# Reading an interface one replacement at a time: a minibinder against a CopG-family ribbon-helix-helix protein

The target is a ribbon-helix-helix protein of the CopG family, from Comamonadaceae.

Target sequence: MEEAIEYCKRMQHDWQYHTRQDLHLAWLDDADAEKKRDFFWGWLKSRDYLLTHGQSQFLSHEELLIFFDQTRFSATAKEVFGKEAKKTWSQKQRRENTKDKKQCNFVLSEKTVLKLEMLAHRHGLSRTEIIELLVESEAKHERYISERLERKALLTTPLE

Starting design, a 63-residue minibinder: MDEEEEEIIEELVEIFKELSSSSRRKRFFRYVRIYGEEAEKSNGGGEEAERFEEIVNVVEREM

Computed backbone of the complex, before any changes:
């Protein structure tokens, strides 16, 4: 009986420490959480921490925490893995942010530049964000360019 | 049930009161299974591990 009481007290202390260590994984439940979970799954898999499970990802932050509840990692594993994975993620994001973006130089009319600045100010966005939004929308929906080209074609169609 | 066993149950109930969310409660009971498995391995299994699990099951039903 006294051994059972000591087990309960020890378990209480270990549980409190174990759940407090969840703070080292909190960055995974933040902006881009789904991408971060997919990244972290791959990070664990590449280091052989994920044994042969049937799942192919963590479906939620809770599932990620349950994984650490169920595995017999050291008491500091969440701190070690959390910090190392976060460092790798940040480096990857820096490289992707630089690699995915190119400096593009355009010569635009003064009227166009003023309109771009107006739109940026009106919506509280940068000029680059305005350009990206407009290009993405038009690439997806083709609301303006196709119509303008059809109108131009109607006015300039050859007599052949 | 003796007085010593009743004290253990009362202590476990106090611990479980801190687990008000269903998410923490679910995680807690999974974590407790690890202690049961370790007790079996360290002591060669037996009476203490089974008694611990029975106490945990009683507390879980009372929540």
């Amino acid at each position: 009986m006294e051994e059972a009481i000591e087990y309960c007290k020890r378990m209480q202390h270990d549980w409190q420490y174990h759940t407090r260590q969840d703070l080292h994984l909190a960055w995974l439940d933040d902006a881009d959480a789904e991408k971060k979970r997919d990244f972290f799954w791959g990070w664990l898999k590449s280091r052989d921490y994920l044994l042969t499970h049937g799942q192919s990802q963590f479906l939620s932050h809770e599932e990620l925490l349950i994984f650490f509840d169920q595995t017999r990692f050291s008491a500091t594993a969440k701190e070690v893995f959390g910090k190392e994975a976060k460092k790798t993620w940040s480096q990857k994001q820096r490289r992707e942010n630089t690699k995915d973006k190119k400096q593009c130089n355009f010569v635009l009319s003064e009227k166009t530049v003023l309109k771009l600045e107006m739109l940026a100010h009106r919506h509280g966005l940068s000029r680059t964000e305005i350009i990206e939004l407009l290009v993405e929308s038009e690439a997806k929906h083709e609301r303006y360019i196709s119509e303008r080209l059809e109108r131009k074609a109607l006015l300039t169609t050859p007599l052949e | 049930m003796d007085e010593e066993e009743e004290e253990i149950i009362e202590e476990l109930v106090e611990i479980f009161k801190e687990l008000s969310s269903s998410s923490r409660r679910k995680r807690f009971f999974r974590y407790v299974r690890i202690y049961g498995e370790e007790a079996e391995k360290s002591n060669g299994g037996g009476e203490e591990a089974e008694r611990f699990e029975e106490i945990v099951n009683v507390v879980e039903r009372e929540m």

The structures and the changes in binding described here are a computer model's predictions; none of them was observed in an experiment.

## 1. L12->F / F28->L / Y31->K / K41->R

The first candidate carried four replacements, L12->F in helix 1 and F28->L, Y31->K and K41->R in helix 2. It ranked worse than the starting design, which remained the working design.

In the starting design, the binder's L12 sat against the target's C8, F28 against the target's M11 and W15, and Y31 against D14, W15 and H18. K41 lay near the target's R72, two positive charges close together, and K41->R would have kept that charge. The model could not place this candidate reliably, so its new contacts can't be read. One plausible reason for the result is that two aromatic rings beside the target's W15 were lost at once, but the four replacements were never separated.

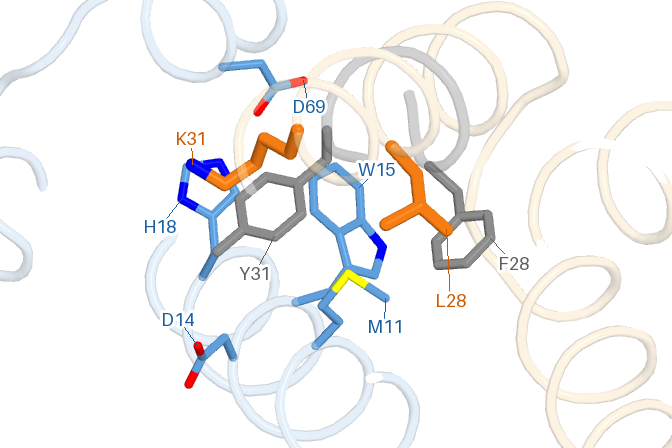
Close-up of Y31->K and F28->L, with the old side chains in gray, the new ones in orange and the target's M11, D14, W15, H18 and D69 in blue. Only one of the repeated predictions is pictured each time, with dashes for its possible hydrogen bonds; the text follows the consensus of the predictions, so the two can differ.

## 2. E4->L / R27->K / I34->L

Next came E4->L in helix 1 with R27->K and I34->L in helix 2. This candidate was also expected to reduce affinity, and the working design stayed as it was.

Before the change, the binder's E4 touched the target's M1, and I34 rested on Q70. R27 had the richest role of the three: it formed salt bridges with the target's D22 and D69 and lay along L65, despite the positive charge of K78 nearby. Again the model gave no trustworthy placement. Lysine keeps arginine's charge but has a smaller charged group, which may have served this acidic spot less well. With three replacements made together, that remains a suspicion.

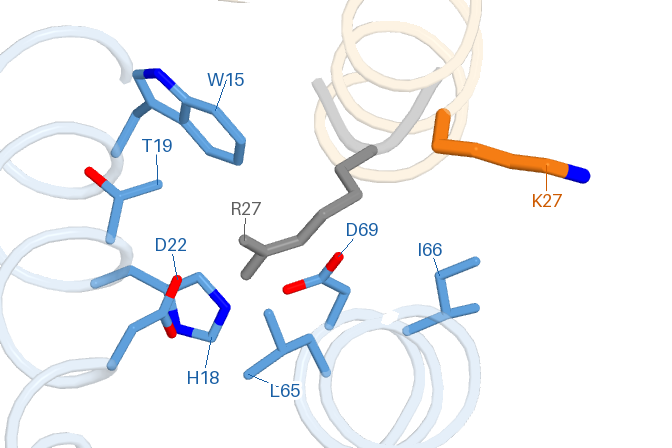
Close-up of R27->K, the variant laid onto the earlier design's pose, with the target's W15, H18, T19, D22, L65, I66 and D69.

## 3. R24->L / R30->I / V32->A

The third candidate changed three helix 2 positions: R24->L, R30->I and V32->A. It ranked far better, and all three replacements were carried into the working design.

R24 had made only slight contact with the target's W15 and T19; L24 settled against W15. R30 had lain on the target's I66 and Q70, and I30 kept both while adding D69. A32, though smaller than valine, still touched M11. Helix 1 also moved into closer contact, with E4 reaching the target's A4, E7 reaching M1 and E11 reaching C8. A fair inference is that greasy side chains suit the nonpolar surfaces of W15 and I66 better than arginines did. The trio was tested only as a set, so no single member can claim the gain.

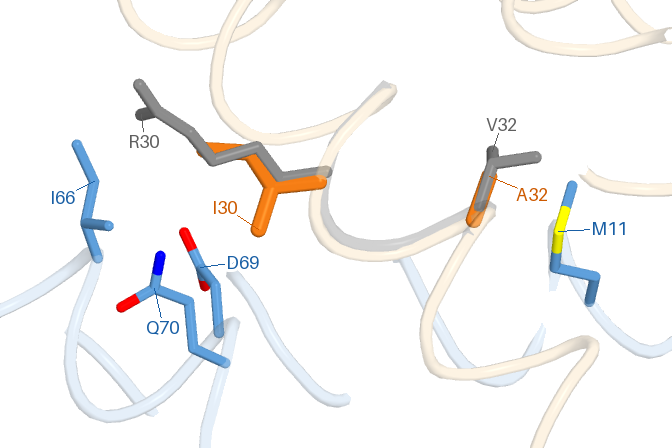
Close-up of R30->I and V32->A, with the target's M11, I66, D69 and Q70.

## 4. A39->N

This candidate had a single replacement, A39->N, toward the end of helix 2. It ranked about level with the working design and was not carried forward.

A39 had touched the target's Y7, and N39 did the same. Asparagine is larger and more polar than alanine, yet neither property seemed to matter much here, perhaps because the contact with Y7 was kept.

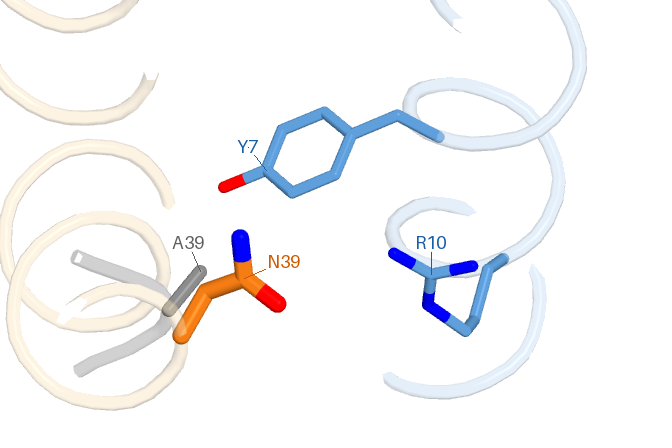
Close-up of A39->N, with the target's Y7 and R10.

## 5. E18->R / F28->N / G36->H

Here E18->R in helix 1 was combined with F28->N and G36->H in helix 2. The candidate ranked far worse, so the working design was unchanged.

E18 and G36 had been minor players, one grazing the target's Q12 and the other its Y7. F28 was more deeply involved, lying against M11 and W15. No dependable placement emerged for the new version. Putting a polar asparagine where an aromatic ring had met two largely nonpolar residues is a likely part of the problem, though the other two replacements can't be cleared.

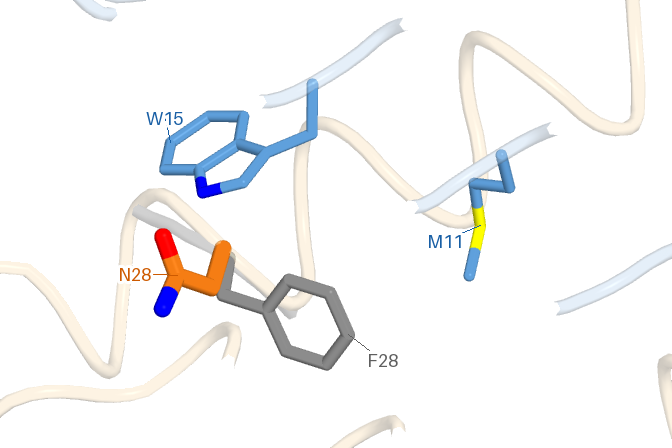
Close-up of F28->N, with the target's M11 and W15.

## 6. R27->K

R27->K now came back, alone, in the improved background. It was expected to reduce affinity by a large margin, and the working design kept its arginine.

This time the new contacts could be read. K27 still formed salt bridges with the target's D22 and D69 and still touched W15, L65 and I66, but it no longer lay along D69. Elsewhere, L19 and L24 of the binder let go of W15, and E7 let go of M1, while S23 gained E62 and F52 gained C8. The positive charge alone was evidently not enough for the model. Arginine's broader charged group may simply fill this site better.

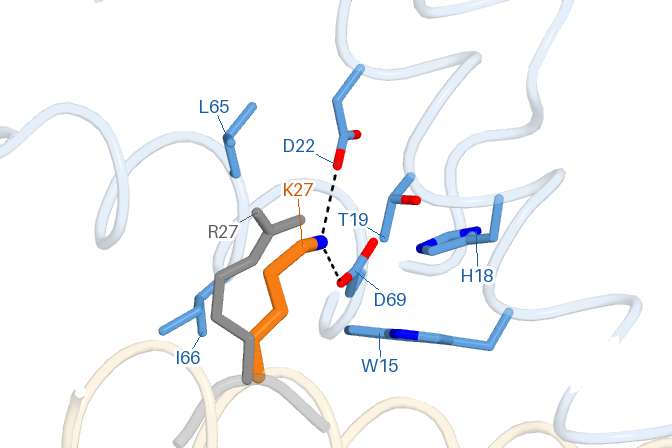
Close-up of R27->K, with the target's W15, H18, T19, D22, L65, I66 and D69.

## 7. Y35->K

Another single replacement followed, Y35->K, in the middle of the interface stretch of helix 2. It ranked worse and was left behind.

Y35 had touched the target's Y7, M11 and D14 and had hydrogen-bonded to D14. K35 held on to none of them. Nearby, A39 lost its contact with Y7, and both L24 and R27 came away from W15. Lysine could in principle have paired with the acidic D14, but the model did not show that. The loss of an aromatic ring beside Y7 and M11 is the simplest explanation.

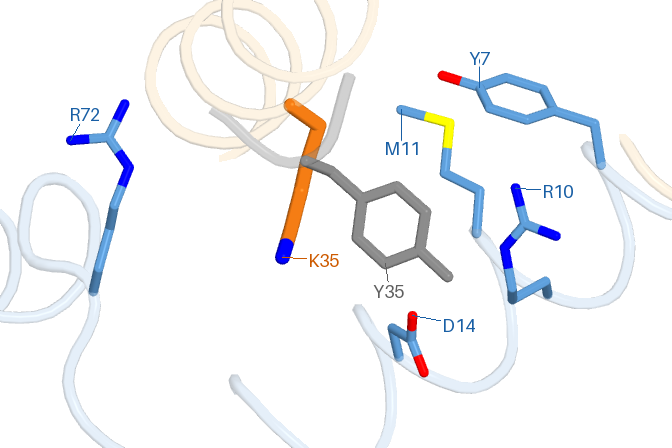
Close-up of Y35->K, with the target's Y7, R10, M11, D14 and R72.

## 8. E3->W / F28->L / Y31->D

This candidate joined E3->W, near the start of helix 1, to F28->L and Y31->D in helix 2. It ranked far worse, and the working design stood.

E3 had only grazed the target's M1, and W3 found no lasting partner. L28 kept W15 but lost M11. D31 still met W15 and hydrogen-bonded to H18, but it also came close to the target's D69, another negative charge. That repulsion may have hurt. In helix 1, E5 and I8 picked up contacts around M1 and I5, while E4, E7 and E11 lost theirs with A4, M1 and C8. The replacements came together, so the damage can't be divided among them.

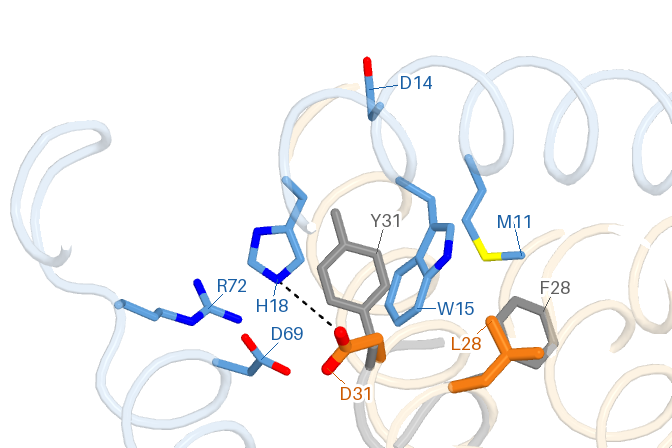
Close-up of Y31->D and F28->L, with the target's M11, D14, W15, H18, D69 and R72.

## 9. L24->F / K26->Y / F28->W / E38->D

Four helix 2 replacements came next: L24->F, K26->Y, F28->W and E38->D. Together they were expected to reduce affinity, and none was kept.

Taken one by one, the contacts looked respectable. W28 still covered the target's M11 and W15, and D38 formed a salt bridge with R72, which E38 had only grazed. On the other side, F24 met W15 less well than L24 had, and Y26 kept I66 but lost the salt bridge between K26 and E62. The binder as a whole shifted, and helix 1 again lost E4, E7 and E11 from A4, M1 and C8. Three bulkier side chains in a row of neighboring positions may have crowded the helix out of its place.

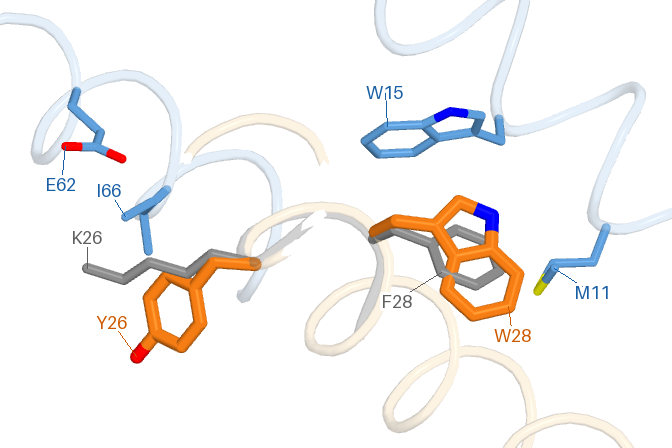
Close-up of F28->W and K26->Y, with the target's M11, W15, E62 and I66.

## 10. K26->R

K26->R tested one of those positions alone, with the charge preserved. The candidate ranked about the same as the working design, which was retained.

K26 had formed a salt bridge with the target's E62 and lain on I66. R26 made only loose contact with either. That a weakened salt bridge cost so little suggests that this one, perhaps because it is exposed to water, contributed little to predicted binding.

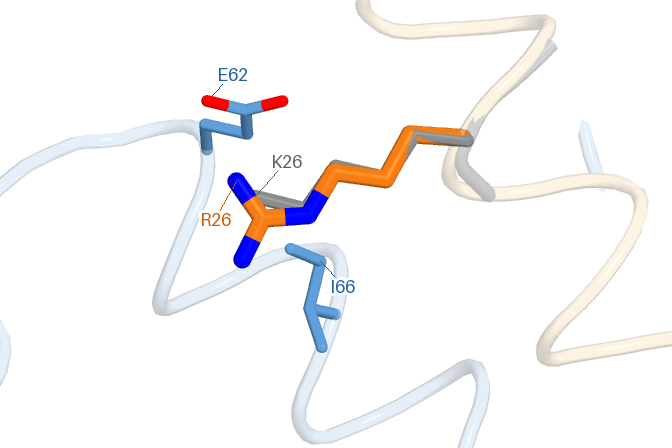
Close-up of K26->R, with the target's E62 and I66.

## 11. A32->W

At position 32 in helix 2, the small alanine gave way to the largest side chain of all, A32->W. The candidate ranked worse, and A32 stayed.

W32 still touched the target's M11, just as A32 had, so the local contact does not account for the result. The change showed up in helix 1: I8 gained I5, but E4, E7 and E11 lost A4, M1 and C8. Sheer size is the likely culprit, with tryptophan pushing the helices away from where alanine had let them sit.

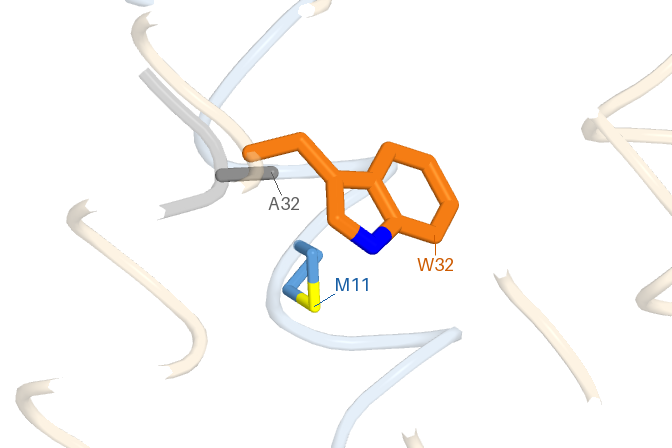
Close-up of A32->W, with the target's M11.

## 12. E18->S / R27->S / Y31->T / A32->S

This candidate trimmed four positions: E18->S in helix 1, and R27->S, Y31->T and A32->S in helix 2. It ranked far worse, leaving the working design untouched.

R27 had held the target's D22 and D69 through salt bridges and covered W15, L65 and I66. Y31 had lain against W15 and H18, A32 against M11, and E18 had only brushed Q12. The model found no reliable placement for the candidate. Serine has neither the charge nor the reach to replace R27, which probably mattered, but the effect of each replacement remains unresolved.

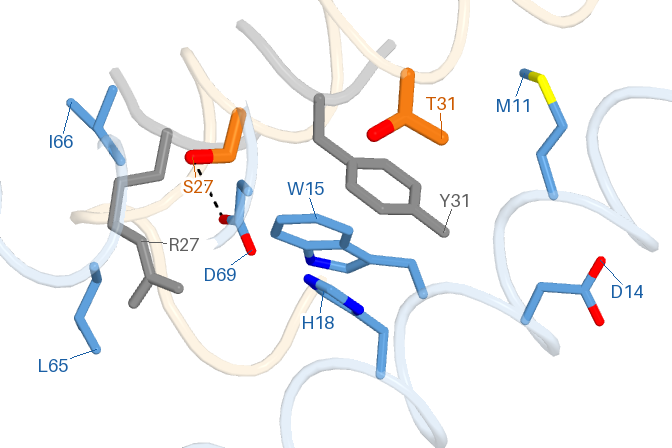
Close-up of R27->S and Y31->T, with the target's M11, D14, W15, H18, L65, I66 and D69.

## 13. E40->K

E40->K reversed a charge near the end of helix 2. The candidate ranked better, and K40 became part of the working design.

Neither E40 nor K40 had a steady contact with the target, so the gain can't be read from the site itself. Other parts of the binder did rearrange: I8 reached the target's I5, E48 reached E3 and F52 reached C8, while E7 lost M1 and R27 lost W15. Whether those shifts caused the improvement is not something the contacts can settle.

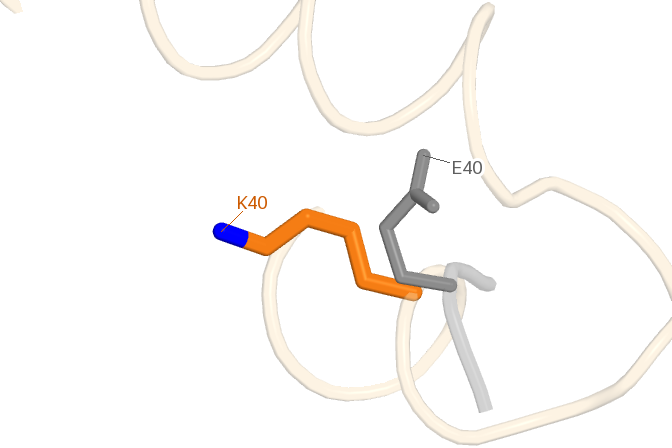
Close-up of E40->K, where no target residue is close enough to be drawn.

## 14. E5->A / Y35->F / A39->K / E48->G

Four replacements came together here: E5->A in helix 1, Y35->F and A39->K in helix 2, and E48->G in helix 3. The candidate ranked better, and all four were carried forward.

Y35 had touched the target's Y7, M11 and D14, with a hydrogen bond to D14 and another from its backbone to Y7. F35 gave up both bonds and D14 but kept Y7 and M11 and added R10. K39 still met Y7, though its positive charge sat near that of R10. A5 now grazed I5, and G48 touched E3 and A4 more lightly than E48 had. Beyond these sites, N43 formed a hydrogen bond with Y7 and I55 reached C8. Keeping an aromatic ring at position 35 may explain why the lost hydrogen bonds were tolerated. Which replacement brought the gain is unknown.

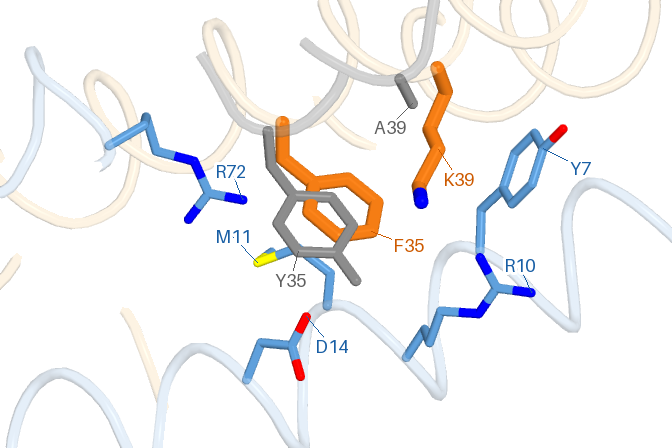
Close-up of Y35->F and A39->K, with the target's Y7, R10, M11, D14 and R72.

## 15. I55->V

I55->V, in helix 3, removed a single carbon from the side chain. The candidate nevertheless ranked far worse, and I55 was kept.

I55 had rested on the target's C8; V55 reached nothing steadily. In helix 1, L12 lost I5 and F16 lost both C8 and M11, while E7 gained I5, I8 gained A4 and S23 formed a hydrogen bond with E62. Valine is shorter than isoleucine, and that small difference may have been enough to open a gap by C8.

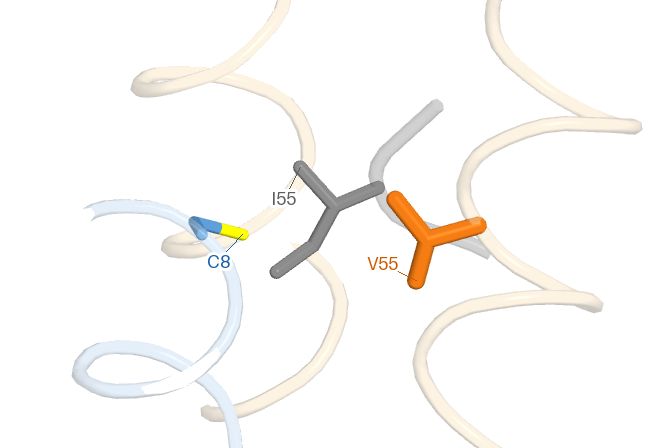
Close-up of I55->V, with the target's C8.

## 16. L19->F / L24->N / R51->W

This candidate combined L19->F in helix 1, L24->N in helix 2 and R51->W in helix 3. It was expected to reduce affinity greatly, and the working design did not change.

F19 kept the target's Q12 and W15, added Q16, and gained a hydrogen bond from its backbone to W15. W51 kept A4 and added Y7, and F35 picked up D14. Only N24 lost ground, barely meeting W15 where L24 had lain against it. A polar side chain facing that large aromatic surface may have been costly, but most contacts held or grew, so they explain the large drop only in part.

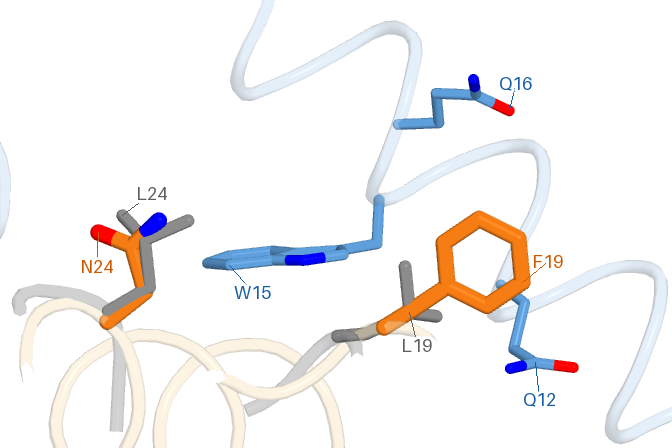
Close-up of L19->F and L24->N, with the target's Q12, W15 and Q16.

## The design that came out on top

The overall best was the candidate from the fourteenth round, combining R24->L, R30->I, V32->A, E40->K, E5->A, Y35->F, A39->K and E48->G. It ranked far better than the starting design, with a confidently predicted interface.

Final design: MDEEAEEIIEELVEIFKELSSSSLRKRFFIYARIFGEEKKKSNGGGEGAERFEEIVNVVEREM

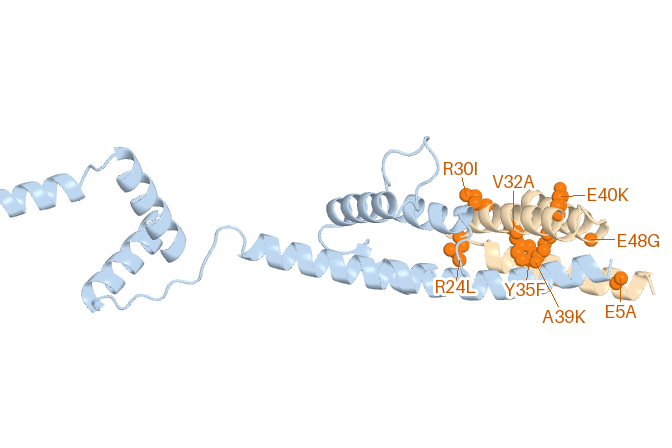
The whole final complex, with the target in pale blue, the binder in pale orange and the side chains that differ from the start as orange spheres.

## What this target wants from a binder

The predictions favor a mostly nonpolar helix 2 with one well-placed positive charge. That charge is R27, between the target's D22 and D69. Lysine alone was much worse there, so arginine is the choice to protect. K26, by contrast, could become arginine with little effect.

Around the target's M11 and W15, the predictions favor aromatic residues at F28 and Y31. Every candidate that changed either one ranked worse, but always alongside other replacements, so this advice is firm in direction and uncertain in size. Position 35, facing Y7 and M11, also favors an aromatic ring: lysine alone ranked worse, while phenylalanine belonged to a set that ranked better.

L24 against W15 and I30 against I66 arrived in a strongly improved set, and both phenylalanine and asparagine at 24 appeared in sets that ranked worse. Position 32 should stay small, since tryptophan alone ranked worse. In helix 3, I55 is worth keeping at full length for C8.

Position 39, beside Y7, is more forgiving: asparagine changed little, and lysine was part of an improved set. K40 helped on its own without touching the target, a reminder that contacts don't tell the whole story. What to avoid, then, is shortening R27 or I55, putting bulk at 32, or placing lysine at 35. Polar replacements at 24 and 28 also look risky, though neither was tested alone.